# An antibody Fv against a Cyanovirin-N domain

The surface this antibody covers belongs to a Cyanovirin-N domain-containing protein from Eurotiales. One part is built from strands bearing aromatic and aliphatic side chains, followed by a glycine-rich turn. Another is a loop that mixes charged residues with glycines, with a short helical stretch nearby.

Target sequence: MSFHQSSEDIHIRQEDGSTMLLARVRNNAGQLIQRKIRLDDHIGNTDGWFIWGGNNFTRTARNIALEHTQYGPKLCADLEMRDGGSRGRQGVMLSDKIGNEDGHLRFLGP

Starting heavy and light variable domains: VH: QVQLQQSGGGSVKPGGSLKLSCSASGFSFYGGFMSWVRQTPEKRLEWVASMADEELIFYPDTVKGRFTISRDTVKNIVYLQMSSLRSEDTAMYYCVRDEIFEEYWGQGTTVTVSS VL: DVLLTQTPLSLPVSLGEQASISCRSSQSLVNMRGKSSLEWYLQKPGQSPKLLIYKTSDRASGVPDRFSGSGSGTDFTLKISRVEAEDLGIYYCFQVVHLPYTFGGGTKLEIK

Predicted starting complex, target first:
């Protein structure tokens, strides 16, 4: 459920026009394993809001960053609206829909 | 191939109700707006509803309280429930899938409201 | 609500001629990033509308470069450099800067 509570070195990196979430994820044996998941497979932009179950938010985003909060990692960006404008800085809590299944990062569904 | 197939139109008397359906194939409903746009017999286009998810739903005042957009994400169907229909609601109704810089329109469904 | 006024209402042209359609907005269409945004659609007979131009001047996928959009603030123009038979139909401008979203009244492009 809350992958961040069982993971270390949580960060993002852009690869080939997509944003990757990377972490050392603890499995049931207690071992930390380096894993990554492509966020653009599961997160989109709808008129300037992040939306789970969408795709390819990165190509319409600026200033993509990960903020570490007491409730987990928050993906933040400035997302382009249909009119080309902005709703200011937007955020989405990654632990809401990214889980740890025995040391594997999994999208839990929208 | 992305396709939007519409159904549910027809003729009703004023005060009546109809439910329009728009079935999607070739994409998921998540990650973009589904909208309804109508075209009157005078060829005017009017936006009547948009939905990104159950908390992001928008209507113009002309239909607010009478029309409800909803969706079934398992069947990939978006609906427009129309109530308290008036003669000015007579139009061709299009469902529209809008993603940033990509747009797909259904074939249109005719609604006629007359005595 | 934003009123979009298109002129002319009907525009007869000869094939190969340039066409120019105006859309005037009752309110500024400048967004929060200081840029103007207007869309243009073409509806051919018996078809649903199709997007031609978004963000004032950007052509949608598959739209020929003979279509160009321009304008700012409240005044916008769609130009067709050389009209072809497939360009005939009704053109609508459309704004999404202010709710409710609104269309212009349409301009019918037809053969002289």
């Amino acid at each position: 459920m809350s992958f961040h509570q069982s993971s270390e070195d949580i960060h993002i990196r852009q690869e080939d026009g997509s944003t990757m979430l990377l972490a050392r994820v603890r499995n049931n044996a207690g071992q930390l394993i380096q894993r990554k998941i492509r966020l653009d497979d599961h997160i989109g932009n709808t008129d300037g809001w992040f939306i789970w179950g969408g795709n390819n938010f990165t190509r319409t985003a600026r200033n993509i960053a990960l903020e570490h909060t007491q409730y987990g990692p928050k993906l933040c960006a400035d997302l382009e609206m249909r009119d080309g404008g902005s709703r200011g800085r937007q955020g989405v809590m990654l632990s809401d829909k990214i889980g740890n299944e025995d040391g594997h990062l999994r999208f839990l569904g929208p | 191939q992305v396709q939007l197939q519409q159904s549910g139109g027809g003729s009703v008397k004023p005060g009546g109700s109809l439910k329009l359906s728009c079935s999607a194939s070739g994409f998921s409903f998540y990650g973009g707006f589904m909208s309804w746009v109508r075209q009157t017999p005078e060829k005017r286009l009017e936006w009547v509803a948009s939905m990104a998810d159950e908390e992001l739903i928008f209507y113009p005042d002309t239909v607010k309280g009478r029309f409800t957009i909803s969706r079934d994400t398992v069947k990939n169907i978006v609906y427009l429930q129309m109530s308290s229909l008036r003669s000015e609601d007579t139009a061709m109704y299009y469902c529209v899938r809008d993603e940033i810089f990509e747009e797909y329109w259904g074939q249109g469904t005719t609604v006629t409201v007359s005595s | 609500d934003v009123l979009l006024t298109q002129t002319p209402l009907s525009l007869p042209v000869s094939l190969g001629e340039q066409a120019s359609i105006s859309c005037r907005s009752s309110q500024s269409l400048v967004n929060m990033r200081g840029k103007s945004s207007l869309e243009w659609y073409l509806q051919k007979p018996g078809q649903s509308p199709k997007l031609l131009i978004y963000k004032t001047s950007d052509r949608a996928s598959g739209v020929p470069d003979r279509f160009s959009g321009s304008g700012s603030g409240t005044d916008f123009t769609l130009k067709i450099s050389r009209v072809e038979a497939e360009d005939l139909g009704i053109y609508y401008c459309f704004q999404v800067v202010h709710l409710p979203y609104t269309f212009g009244g349409g301009t019918k492009l037809e053969i002289k």

All structures and binding changes here are computed predictions, and none is a measurement. Numbering runs sequentially along each chain, without an antibody numbering scheme, and binder residues are marked heavy or light. Each mutant is made from, and compared with, the best design so far, called the incumbent.

## Heavy CDR-H2 and CDR-H3, by the strands and helix

With heavy D53L in place, the binder is predicted to underperform the starting design. The edit replaces a small, negatively charged side chain in CDR-H2 with a larger hydrophobic one. Neither version settles into a reliable position on the target, so contacts cannot explain the difference. Heavy D53 stays.

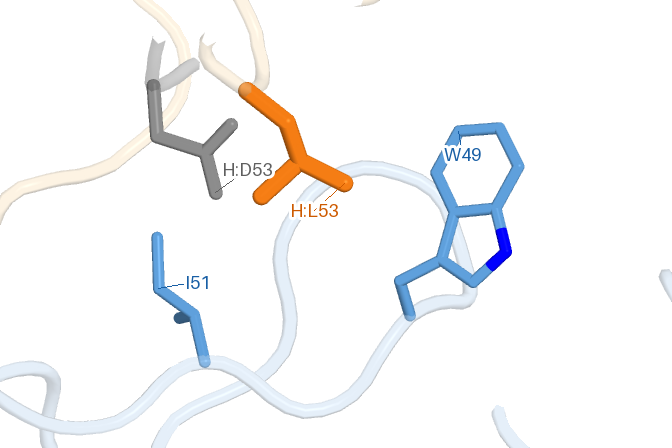
Heavy D53L is shown near target W49 and I51, with the old side chain in gray, the new one in orange and target residues in blue. In every panel, a dashed line is a polar contact in that particular model; a bond that most other predictions lack is treated as absent in the text.

Predicted binding strength for the heavy L56R mutant is higher than for the incumbent. With leucine at this CDR-H2 position the complex is uncertain, whereas with arginine it takes a defined arrangement in which the new side chain lies against target W49, a strand residue. Arginine's flat, positively charged tip can stack on a tryptophan ring, which may explain the gain. The edit is carried forward.

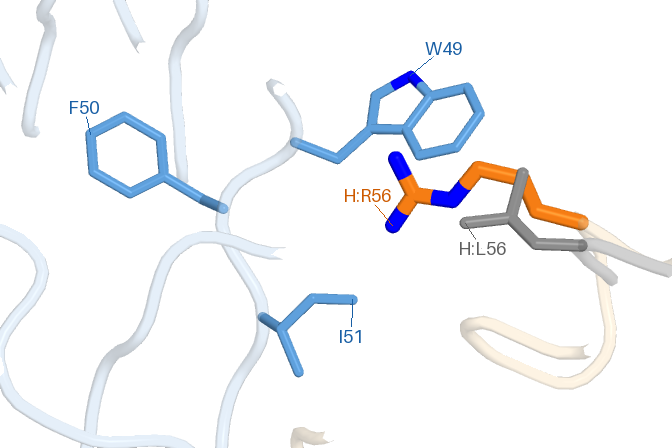
Heavy L56R is shown with target W49, F50 and I51.

For the heavy I100L mutant, modelled affinity rises relative to the incumbent. In CDR-H3, both the old and the new side chain rest on target T60 in the helix. Elsewhere, light V97 gains contact with target D83, and heavy F101 loses contact with target R59. Leucine is an isomer of isoleucine that branches farther from the backbone, so the benefit probably comes from shape and how the loop sits. This mutant becomes the incumbent.

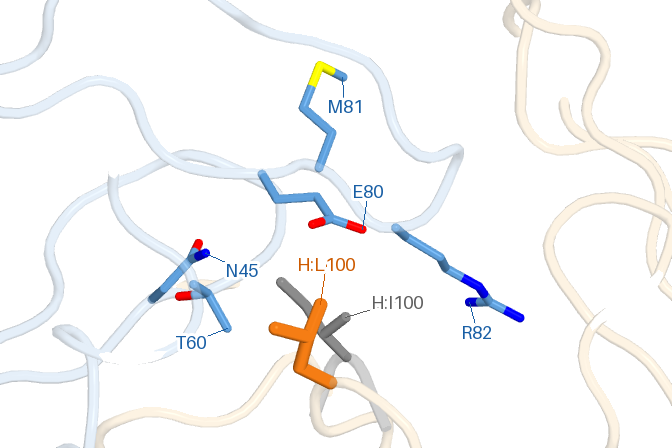
Heavy I100L is shown with target N45, T60, E80, M81 and R82.

## The charged loop and the strand tryptophan

Carrying light N31S, the binder is expected to bind far worse than the incumbent. Light N31, in CDR-L1, hydrogen-bonds to the backbone of target D83 and lies against target G85. With serine, the binder can no longer be placed with confidence. Serine is also polar, but it is shorter and may not reach the same backbone group. Asparagine is retained.

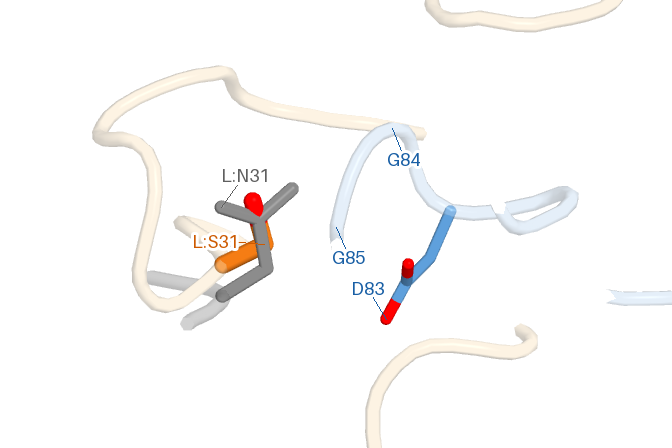
Light N31S is shown beside target D83, G84 and G85.

For the light R33N mutant, the modelled interface binds about as well as the incumbent's. This CDR-L1 arginine touches target G85 and S86, but brings its positive charge close to target R62. Asparagine removes that repulsion, keeps the contact with target G85 and hydrogen-bonds to the backbone of target G84. However, it no longer reaches target S86, and light V97 loses contact with target D83. The gains and losses plausibly cancel, and light R33 stays.

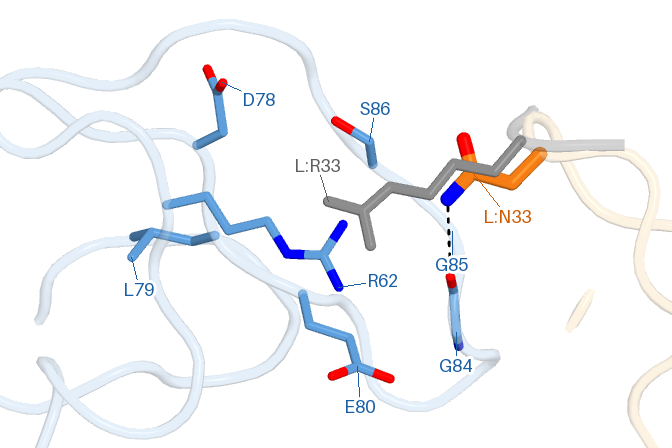
Light R33N is shown with target residues including R62, E80, G84, G85 and S86.

According to the prediction, heavy F58I makes the binder much worse at holding the target. The CDR-H2 phenylalanine leans on target W49, while isoleucine finds no consistent partner, and the contact between light V97 and target D83 also goes. Both side chains are hydrophobic, so the reach and flat face of the ring seem to be what counts. The edit is dropped.

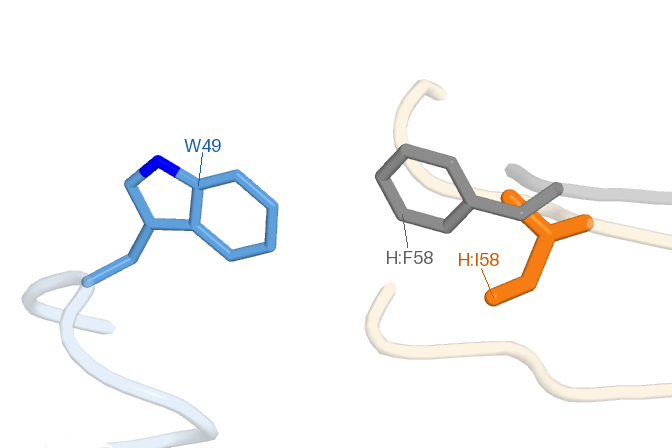
Heavy F58I is shown with target W49.

With light V97L in place, the binder is predicted to fall far behind the incumbent. Valine in CDR-L3 sits against target D83, but the leucine mutant yields no dependable model of the complex. One extra carbon and a shifted branch point may crowd a close fit, although there are no new contacts to confirm that reading. Valine remains.

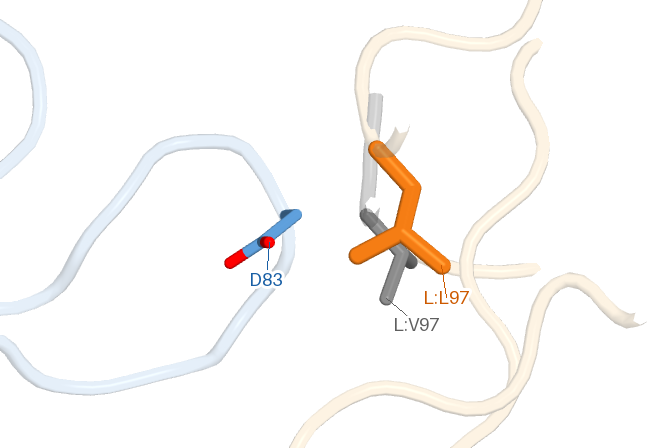
Light V97L is shown with target D83.

Computed binding strength for the light E39D mutant is roughly level with the incumbent's. Either acid at this CDR-L1 position forms a salt bridge with target R82. In the mutant, heavy F101 picks up packing against target R82 and light N31 against target D83, while light K55 loses touch with target G84. The site appears to accommodate a shorter side chain of the same charge. Without a clear gain, light E39 is kept.

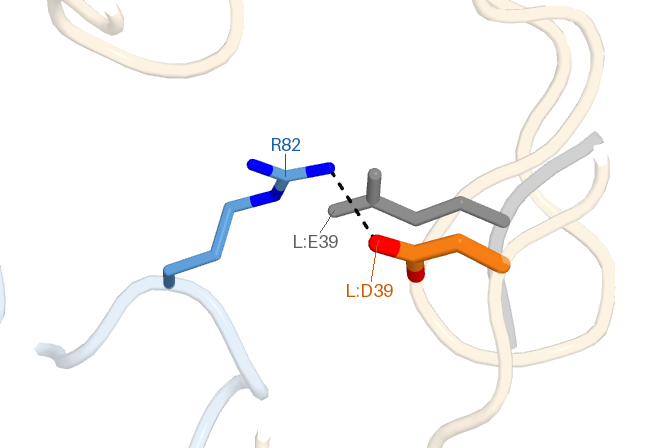
Light E39D is shown with target R82.

## The heavy loops across the turn, strands and helix

For the heavy S28N mutant, predicted affinity rises above the incumbent's. Serine at this CDR-H1 position has no lasting contact with the target, whereas asparagine hydrogen-bonds to the backbone of target G53 in the turn. Glycine leaves its backbone accessible, and the longer amide side chain probably spans a gap that serine cannot. The edit joins heavy L56R/I100L in the incumbent.

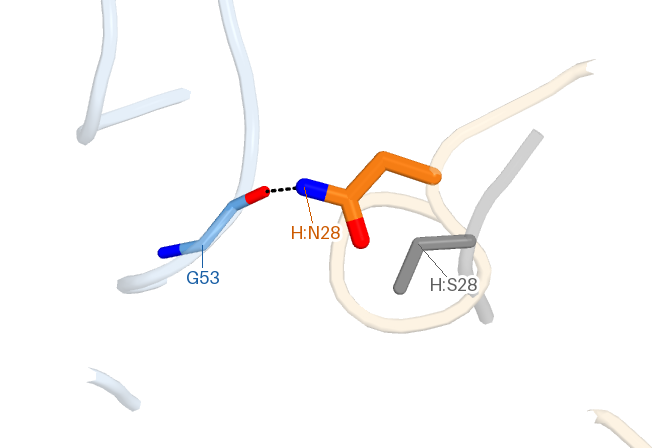
Heavy S28N is shown with target G53.

Carrying heavy F33L, the binder is expected to bind far better than the incumbent. Phenylalanine here in CDR-H1 only grazes target T46 and W49, while leucine settles against target T46. Other contacts appear with it: heavy G32 makes a backbone hydrogen bond to target T46, heavy D53 meets target I51, and light R33 packs against target R62. A reasonable inference is that the bulky ring holds the surfaces apart and the smaller leucine lets them close. The edit is carried forward.

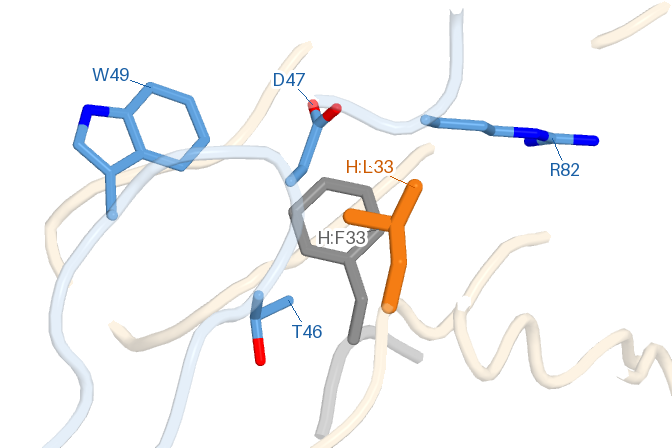
Heavy F33L is shown with target T46, D47, W49 and R82.

For the heavy G32N mutant, the modelled interface binds worse. The backbone hydrogen bond from this CDR-H1 glycine to target T46 gives way to a glancing touch. Light R33 also loses its packing against target R62, and light Y41, a framework residue, loses its hydrogen bond to target R82. Having no side chain, glycine may allow a close approach or a backbone shape that asparagine disturbs. The incumbent stands.

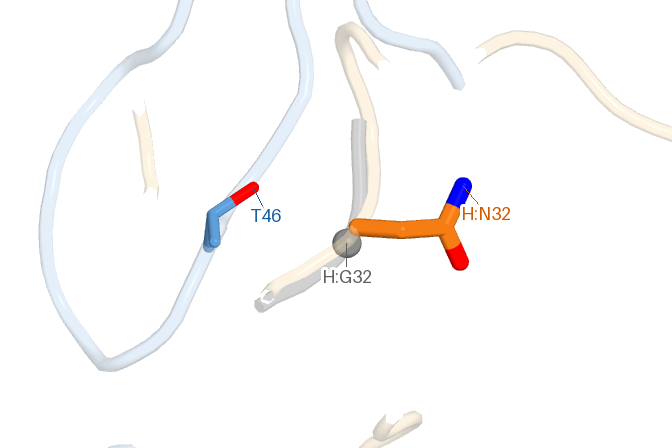
Heavy G32N is shown with target T46.

According to the prediction, heavy R56Y leaves the binder with a much weaker hold on the target. In the current incumbent, the arginine both lies on target W49 and hydrogen-bonds to the backbone of target F50. With tyrosine, no trustworthy binding arrangement emerges. An aromatic ring could in principle pack on tryptophan, so the loss suggests that arginine's charge, flexibility or hydrogen-bonding geometry matters too. Arginine is kept.

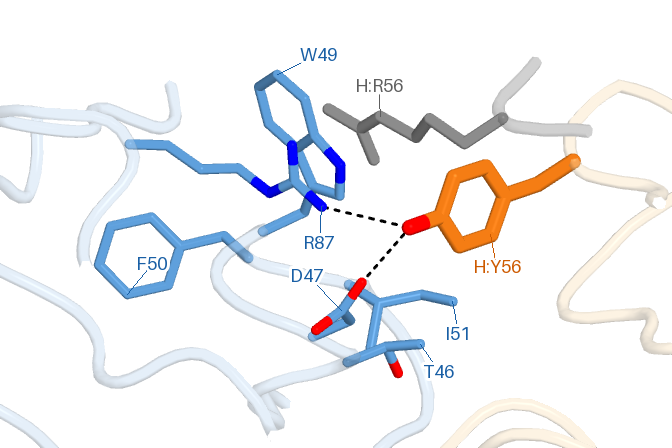
Heavy R56Y is shown with target residues including T46, W49, F50 and I51.

With heavy G32I in place, the binder is predicted to underperform the incumbent by a wide margin. Isoleucine merely brushes target T46, where glycine makes a backbone hydrogen bond. Neighbouring heavy G31 takes up such a bond to target T46, but heavy N28 loses its bond to target G53. This pattern suggests that CDR-H1 shifts to make room for the branched side chain, and it agrees with the asparagine mutant in pointing to limited space. Glycine stays.

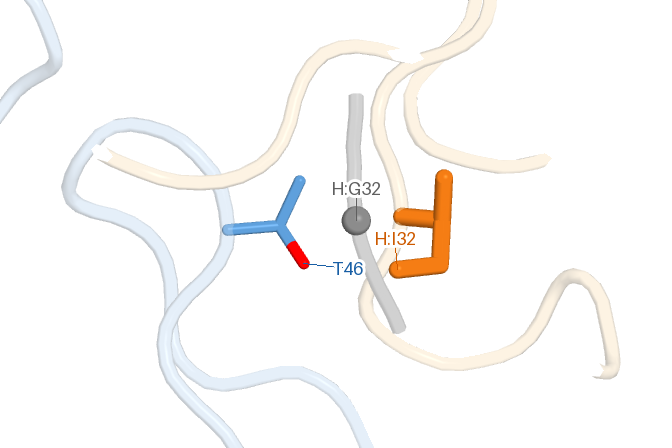
Heavy G32I is shown with target T46.

Predicted binding strength for the heavy N28L mutant is about level with the incumbent's. Leucine gives up the hydrogen bond to the backbone of target G53 and instead rests on target G54 and N55. Packing seems able to substitute for a polar contact at this turn: asparagine and leucine both reach it, while the earlier serine does not. The incumbent keeps heavy N28.

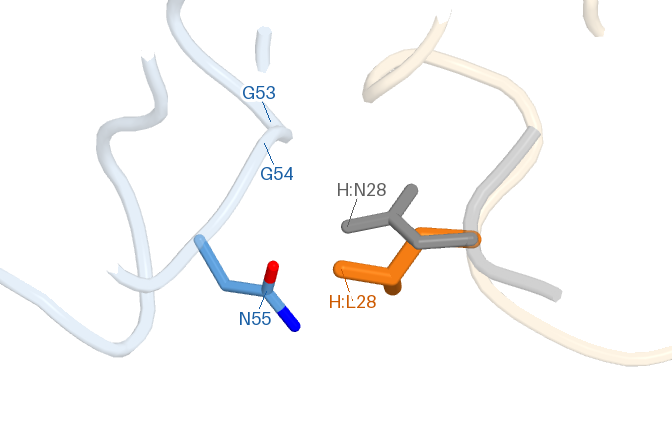
Heavy N28L is shown with target G53, G54 and N55.

For the heavy R56S mutant, computed affinity falls steeply relative to the incumbent. Arginine's contacts with target W49 and the backbone of target F50 give way to a complex too uncertain to interpret. Serine is probably too short to supply either. Hydrophobic leucine, aromatic tyrosine and small, polar serine all trail arginine here, and the edit is discarded.

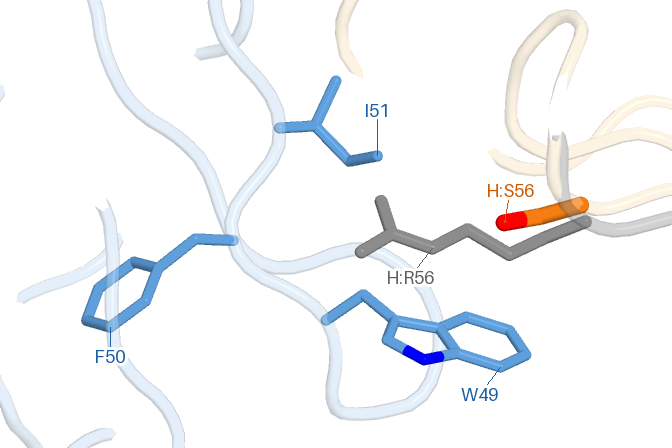
Heavy R56S is shown with target W49, F50 and I51.

Carrying heavy L100T, the binder is expected to bind worse than the incumbent. Leucine rests on target T60, but the smaller, more polar threonine makes no persistent contact. Heavy N28 gains a hydrogen bond to target N55, while light R33 loses a salt bridge with target E80. Threonine probably lacks the reach, and like isoleucine it branches close to the backbone, which may suit CDR-H3 less well. Leucine is retained.

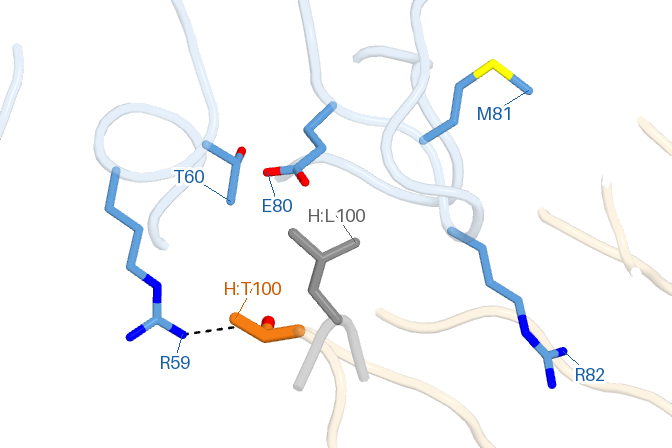
Heavy L100T is shown with target R59, T60, E80, M81 and R82.

## The interface as a whole

The best design overall carries heavy S28N/F33L/L56R/I100L with an unchanged light chain. It is predicted to bind far better than the start, and its interface is modelled with confidence.

Final sequence: VH: QVQLQQSGGGSVKPGGSLKLSCSASGFNFYGGLMSWVRQTPEKRLEWVASMADEERIFYPDTVKGRFTISRDTVKNIVYLQMSSLRSEDTAMYYCVRDELFEEYWGQGTTVTVSS VL: DVLLTQTPLSLPVSLGEQASISCRSSQSLVNMRGKSSLEWYLQKPGQSPKLLIYKTSDRASGVPDRFSGSGSGTDFTLKISRVEAEDLGIYYCFQVVHLPYTFGGGTKLEIK

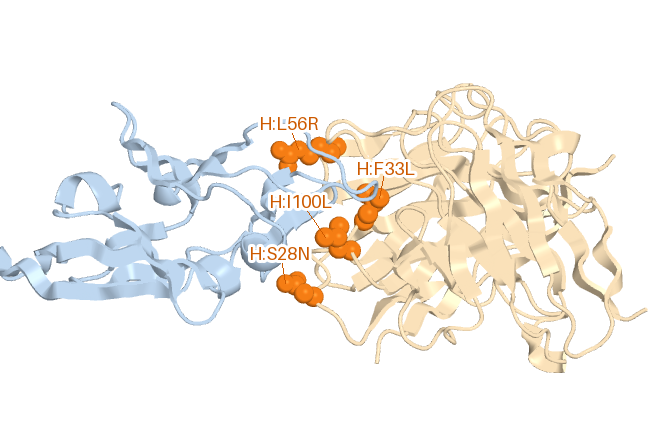
The whole final complex is shown with the target in pale blue, the binder in pale orange and the side chains of heavy S28N/F33L/L56R/I100L as orange spheres.

On the strands, the predictions favor arginine at heavy 56 and phenylalanine at heavy 58, both against target W49, with the arginine also bonding to the backbone of target F50. Beside target T46 they favor a compact pair, glycine at heavy 32 and leucine at heavy 33. Heavy 28 can be asparagine or leucine, either of which reaches the turn, and leucine is the preferred choice tried at heavy 100 against target T60.

On the charged loop, the favored design surrounds target R82 with acids, heavy D98, heavy E103 and light E39, and pairs light K55 with target E80. Of these, only light 39 is varied, and either acid serves. Near target D83, the predictions favor keeping light N31 and light V97, while light 33 accepts arginine or asparagine.

The predictions argue against adding a side chain at heavy 32, restoring the ring at heavy 33, removing the ring at heavy 58 or replacing heavy R56. They also warn against shortening light 31 or heavy 100 and enlarging light 97, where even a modest change in length or branching costs predicted affinity.